The target is a copper-binding protein from Phenylobacterium.

Target sequence: MSSIFGVGVVQAIDVPGGRVTIAYEPIEGINWPAGTMPFQVAKSALLEGVVPGEKVRFRLESQQIADLKPFTPGQNAQGQTPSDRSAAANGAGRRQ

Starting nanobody, numbered sequentially along the chain: EVQLVESGGGLVQPGGSLRLSCAASGFTFSFYVMSWVRQAPGKGLEWIGRIGFLGKTKYNPSLESLVTISRDNSKNTLYLQMNSLRAEDTATYYCARISNSYVPGYGGYNYDVWGQGTTVTVSS

Predicted structure:
């Protein structure tokens, strides 16, 4: 089965259960309507890189999230939430 | 009750280093992403960075070379190491817990527990 990609907003993280609840946008390639559901993650470390309220892009394999990352148009490589993007995309060090 | 208590603030000379601690109690510390945030006198809140429950960090790019966040889950303690301090780093420093649940209507992180802060003054 081909990989399926989705985009949505993280609603909850269940660390001991290895789950993330996402309010996801329609996945048009498979005619999947918008919804909110918990997804099992393939590795608990995937939960560490995101926080509730964050827009994420995720990849499903065998009904589990195999990749989970912050999403921005054009990719915010820092993975920051809106309030922590004061230095957006700028990788330069600060004052000495 | 759920508490975060910062310590280690004080007076430090420019160019100096300081390590702040944040003691957590009343919750399972290892299930939460934690942040450090500061507020200089007369200014708004400035995000320093966050650390995931397995130790993965993200920093404010403007501070990344000067700060290191770490945690010891066995001691329920969060740390902030700051180096090469300058007068502009004078602020009250807070540790905060990021909620594992989203609360609509927030601008930014959902910090559901805050410490009372520890004050760092950088002056000669």

Every structure and binding outcome here comes from prediction rather than measurement.

## Leu54Glu

Consider Leu54Glu, in the binder's CDR2. Relative to the parent (the best design so far, here the starting nanobody), predicted affinity is greatly lowered. Leu54 rests against target Ala45 and Glu48, and its backbone hydrogen-bonds to Glu48. The mutant cannot be placed reliably, but a glutamate here would plausibly lose nonpolar contact and repel Glu48.

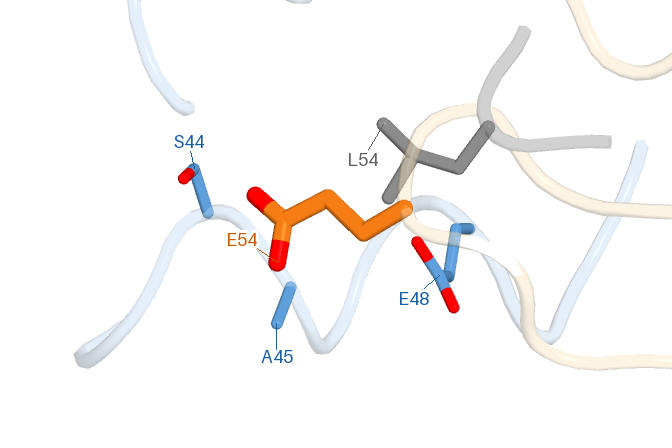
Leu54Glu, with the old side chain in gray, the new one in orange, and target Ser44, Ala45 and Glu48 in blue. Throughout, dashed lines are the polar contacts of just the one model drawn; the discussion ignores those that don't recur across predictions.

## Phe31Val

The Phe31Val mutant is predicted to engage the target less strongly than the parent does. In CDR1, Phe31 covers target Val15 and Pro16. The mutant's binding geometry is uncertain, but valine, though hydrophobic, is probably too short to span both residues.

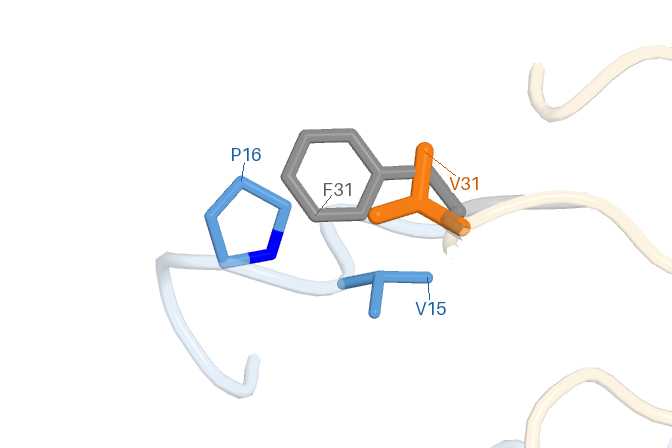
Phe31Val laid onto the parent's pose, beside target Val15 and Pro16.

## Phe31Gly

The predicted effect of Phe31Gly on binding is strongly negative. No dependable pose emerges, but glycine has no side chain to offer target Val15 and Pro16 and may also loosen CDR1. The order of phenylalanine, valine and glycine suggests that this patch rewards nonpolar surface.

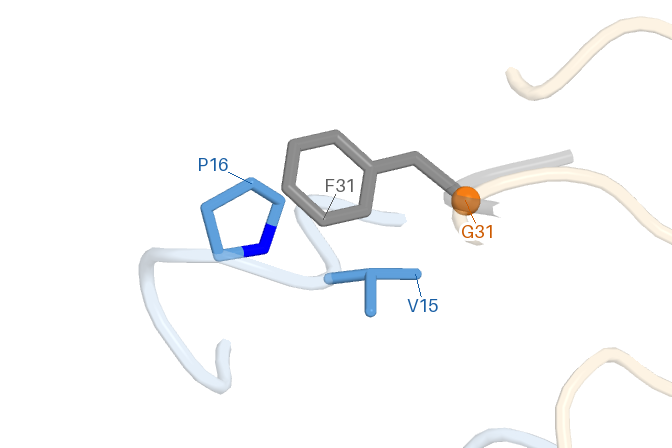
Phe31Gly beside target Val15 and Pro16.

## Tyr102Thr

Consider Tyr102Thr, in CDR3. Relative to the parent, computed affinity is lowered. Tyr102 forms a backbone-to-backbone hydrogen bond with target Gln11 and lies across Gln11, Pro52 and Gly53. Threonine could keep that bond, so the missing ring is the likelier cause, although the mutant's contacts are unresolved.

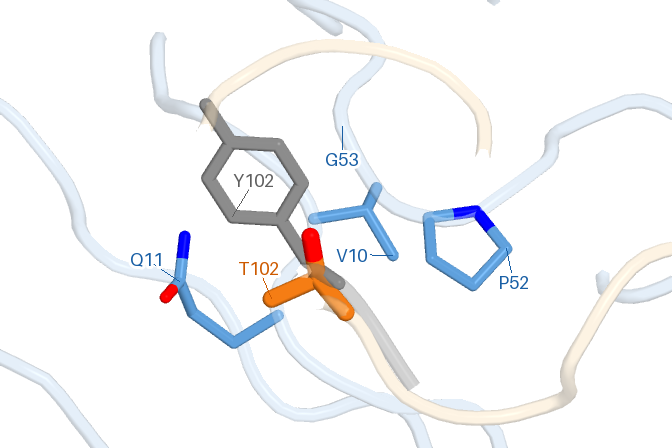
Tyr102Thr laid onto the parent's pose, with target Val10, Gln11, Pro52 and Gly53.

## Phe53Val

The Phe53Val mutant is expected to engage the target far less strongly than the parent does. Phe53, in CDR2, nestles against target Val15, Leu47 and Glu48. The mutant has no trustworthy pose, but a short, branched side chain presumably cannot bridge these residues as the ring does.

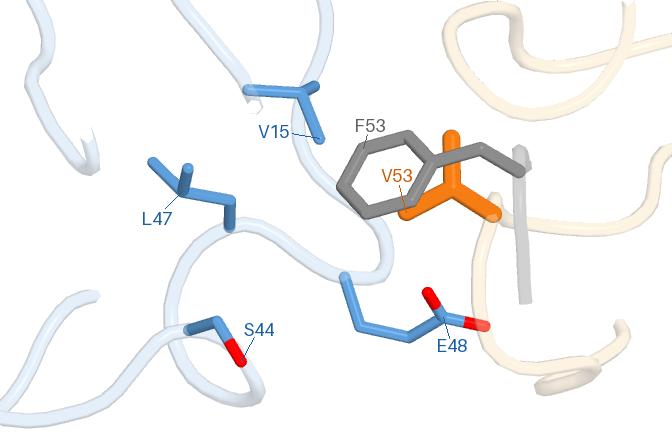
Phe53Val among target Val15, Ser44, Leu47 and Glu48.

## Asn100Tyr/Tyr102His

The modelled effect of Asn100Tyr/Tyr102His on binding is negative. In the parent, these CDR3 residues lie against a target strand, Asn100 pairing backbones with Ile13 and Tyr102 with Gln11. Tyrosine might crowd position 100, or histidine might cover less surface at 102. With both changed and the pose uncertain, neither can be singled out.

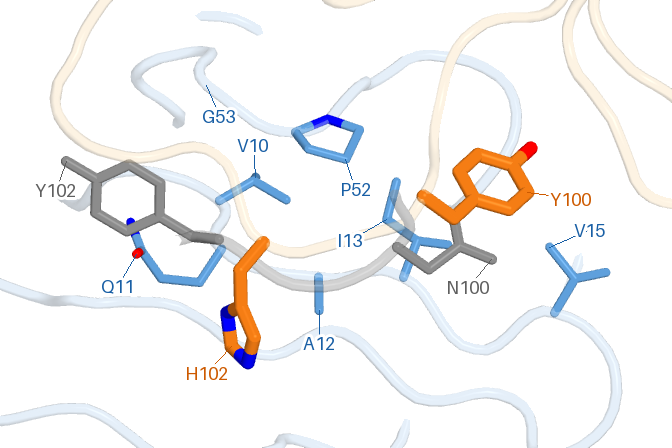
Asn100Tyr/Tyr102His near target Gln11, Ile13, Pro52 and Gly53.

## Phe53Asn/Tyr59Asp

Consider Phe53Asn/Tyr59Asp, both in CDR2. Predicted affinity falls below the parent's, so the starting nanobody remains the parent. Tyr59 makes no lasting target contact, which suggests that removing the Phe53 ring from target Val15, Leu47 and Glu48 matters more. However, the replacements are not separated, and the unresolved pose cannot explain why the loss is smaller than with Phe53Val.

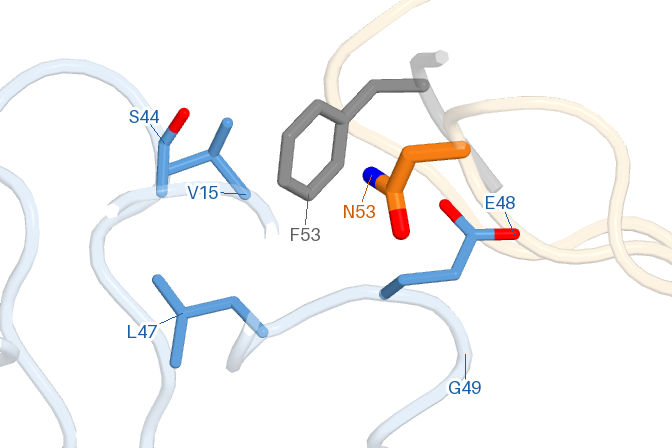
Phe53Asn near target Val15, Leu47 and Glu48.

## Ser101Thr/Tyr109His

The Ser101Thr/Tyr109His mutant is predicted to engage the target more strongly than the parent does. Both positions are in CDR3. Residue 101 only grazes target Gln11, Ala12 and Pro52, before and after. Whereas Tyr109 leans on target Val51, His109 meets Arg94 and Gln96 at the target's C-terminus. The binder shifts, and its Asn110 gains a hydrogen bond to the backbone of target Pro52. This reseating may explain the gain, though neither replacement can take sole credit. Both are carried forward in the new parent.

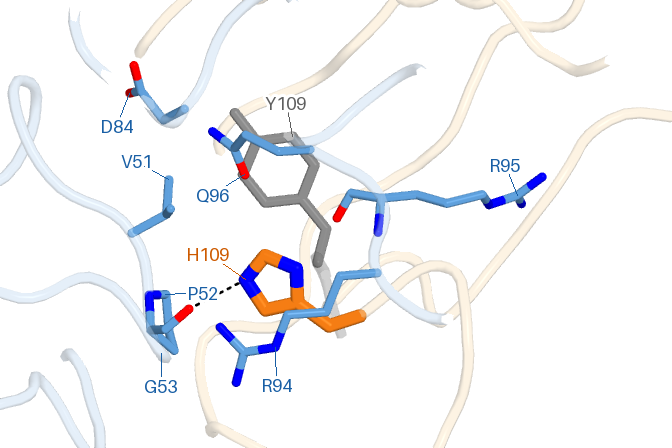
Tyr109His with target Val51, Pro52, Arg94 and Gln96.

## Lys56Asn/Tyr111Lys

The computed effect of Lys56Asn/Tyr111Lys on binding is roughly neutral. In CDR2, Asn56 keeps lysine's packing and backbone hydrogen bond with target Glu48 and adds a side-chain bond to it. Residue 111, in CDR3, has no persistent contact in either form. The pose moves, and the new bond may merely offset the lost attraction between lysine and glutamate. The parent is retained.

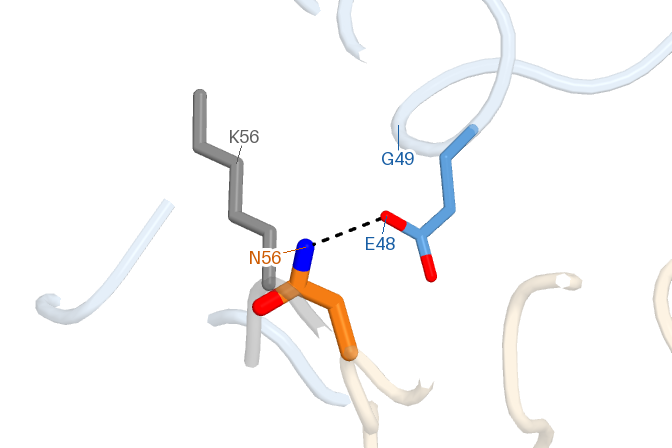
Lys56Asn beside target Glu48 and Gly49.

## Arg50Lys

Consider Arg50Lys, in CDR2. Relative to the parent, predicted affinity is lowered. Arg50 presses against target Val51, whereas lysine only brushes Gly49. As the binder moves, its Val33 reaches target Gly49, but its Asn110 loses the hydrogen bond to target Pro52. Positive charge alone appears insufficient here.

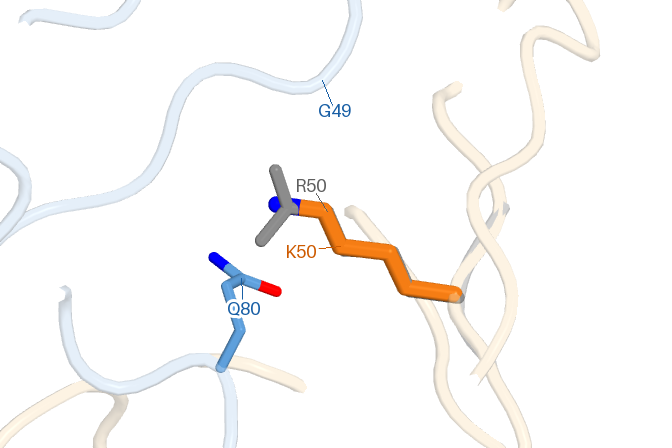
Arg50Lys near target Gly49 and Gln80, with the parent laid onto the new pose.

## Arg50Leu

The Arg50Leu mutant is expected to bind less strongly than the parent does. Leucine makes no steady contact with the target, and the binder again shifts and loses the Asn110 hydrogen bond. A new salt bridge between binder Lys58 and target Glu54 does not compensate. Since neither lysine nor leucine substitutes for it, arginine probably contributes through its reach and flat guanidinium group.

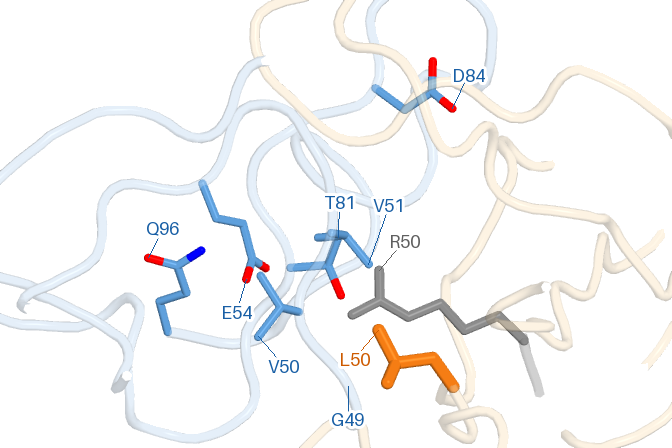
Arg50Leu with target Gly49, Val50, Val51 and Glu54.

## Val33His

The predicted effect of Val33His on binding is positive. In the parent, Val33 of CDR1 scarcely reaches target Val51. In an adjusted pose, histidine fits against Glu48 and Val51 and hydrogen-bonds to the backbone of target Leu47 and Val50. Backbone groups at the end of a helix often lack partners, and the imidazole ring seems to satisfy them while filling space. This mutant becomes the parent.

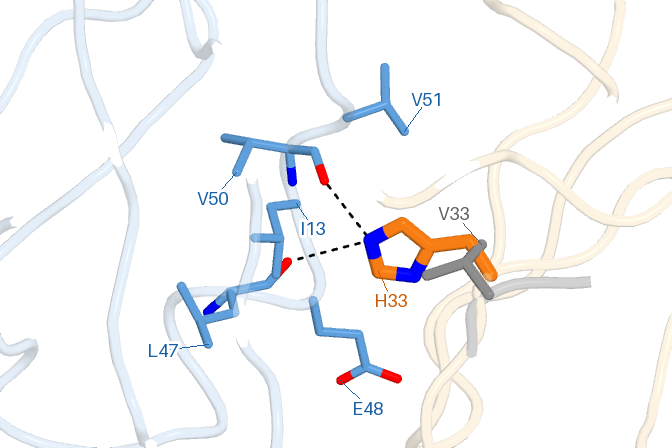
Val33His among target Ile13, Leu47, Glu48, Val50 and Val51.

## Gly52His/Asn100Leu

Consider Gly52His/Asn100Leu. Relative to the parent, modelled affinity is greatly lowered. In CDR2, Gly52 hardly meets target Glu48, whereas histidine bonds to its backbone and contacts both Glu48 and Gly49. In CDR3, Leu100 keeps the backbone bond to target Ile13 but loses asparagine's packing there.

The binder shifts, and its Arg50 gains a salt bridge with target Glu54, but His33 loses its bond to target Leu47 and Lys56 its packing against target Glu48. Added bulk at 52 may displace better contacts, although either replacement could be responsible.

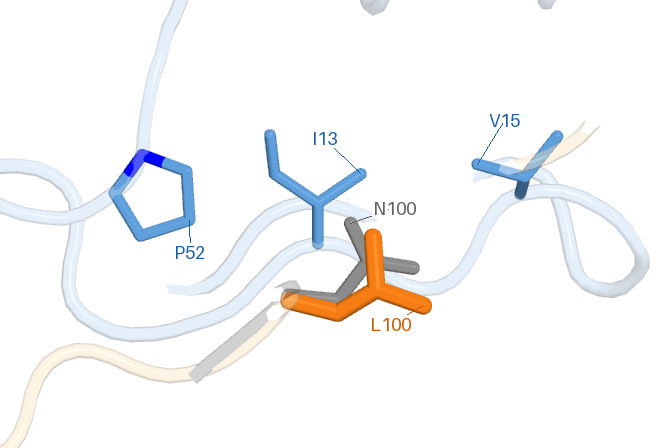
Asn100Leu with target Ile13, Val15 and Pro52.

## Tyr106Leu

The Tyr106Leu mutant is predicted to engage the target more strongly than the parent does. Neither side chain at this CDR3 position holds a steady contact with the target, so direct contacts do not explain the gain. The pose changes, perhaps through an altered loop shape. Leu106 is carried forward in the new parent.

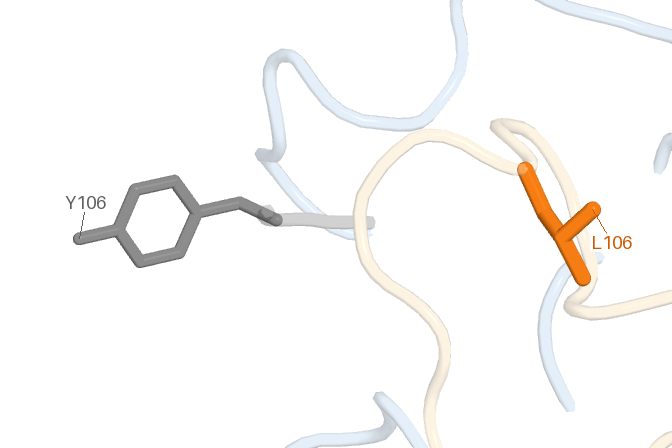
Tyr106Leu, with the parent laid onto the new pose and no target residue close enough to draw.

## Asn110Ser

The computed effect of Asn110Ser on binding is negative. In the current parent, Asn110 of CDR3 only skims target Val51 and Pro52. Serine gives up even that contact, and the binder shifts. Its shorter reach may matter, but such light contacts are at best a partial explanation.

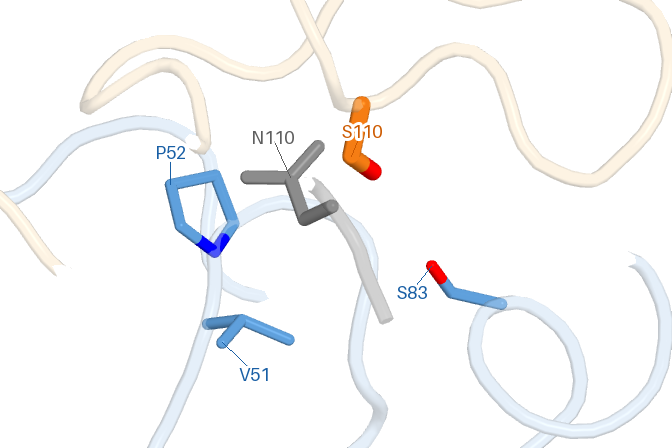
Asn110Ser near target Val51, Pro52 and Ser83.

## Phe31Tyr/Phe53Ile

Consider Phe31Tyr/Phe53Ile. Relative to the parent, predicted affinity is lowered. Tyr31 still covers target Val15 and Pro16. Ile53 keeps only target Val15, losing the packing against Leu47 and Glu48 and the backbone hydrogen bond to Glu48. The pose shifts, bringing binder Arg50 into a salt bridge with target Glu54. The lost contacts and the Phe53Val result point to position 53, though a cost from Tyr31 cannot be excluded.

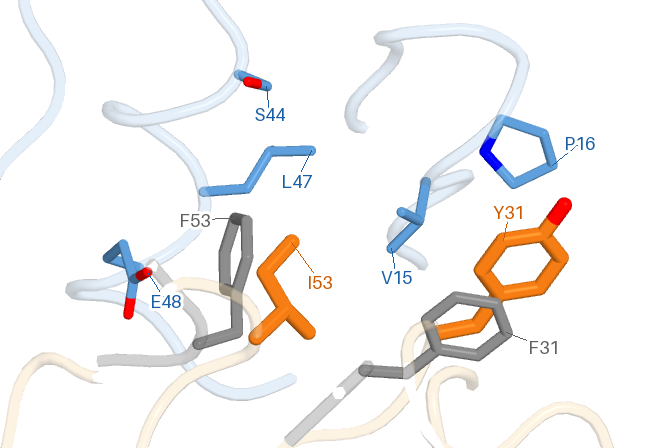
Phe31Tyr/Phe53Ile with target Val15, Pro16, Leu47 and Glu48.

## What the predictions favor

The best design is Val33His/Ser101Thr/Tyr106Leu/Tyr109His. It is predicted to bind far better than the starting nanobody, and its interface is modelled with confidence.

Final sequence: EVQLVESGGGLVQPGGSLRLSCAASGFTFSFYHMSWVRQAPGKGLEWIGRIGFLGKTKYNPSLESLVTISRDNSKNTLYLQMNSLRAEDTATYYCARISNTYVPGLGGHNYDVWGQGTTVTVSS

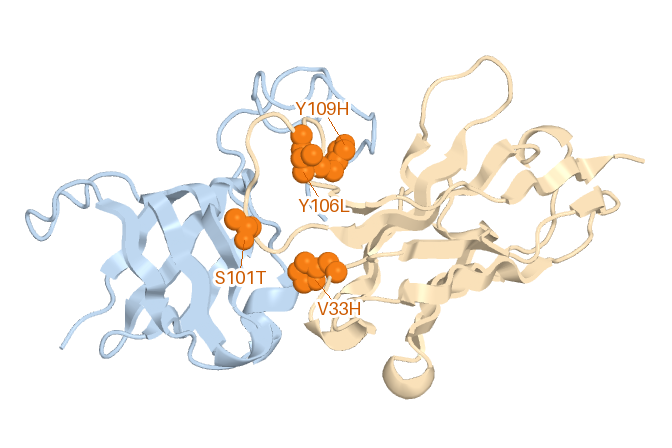
The final complex, with the target in pale blue, the binder in pale orange and the side chains that differ from the start as orange spheres.

The predictions favor aromatic side chains at three binder positions: Phe31 over target Val15 and Pro16, Phe53 against Val15, Leu47 and Glu48, and Tyr102 across Gln11, Pro52 and Gly53. Binder Arg50 and Ile98 cover target Val51, with arginine preferred to lysine or leucine at 50.

Hydrogen bonds complement this packing. The binder's backbone from Phe53 to Lys56 grips target Glu48, while Asn100 and Tyr102 pair with the target's backbone at Ile13 and Gln11. At binder position 33, the predictions favor histidine, a polar ring that bonds to the backbone of target Leu47 and Val50. In CDR3 they favor Leu106, Asn110, and Thr101 together with His109, which in the final model bonds to the backbone of target Gly93.

They disfavor shrinking the rings at 31, 53 and 102, placing an acid at 54 beside target Glu48, and combining histidine at 52 with leucine at 100. An added hydrogen bond or salt bridge is no assurance of better predicted binding, particularly when established contacts are lost as it forms.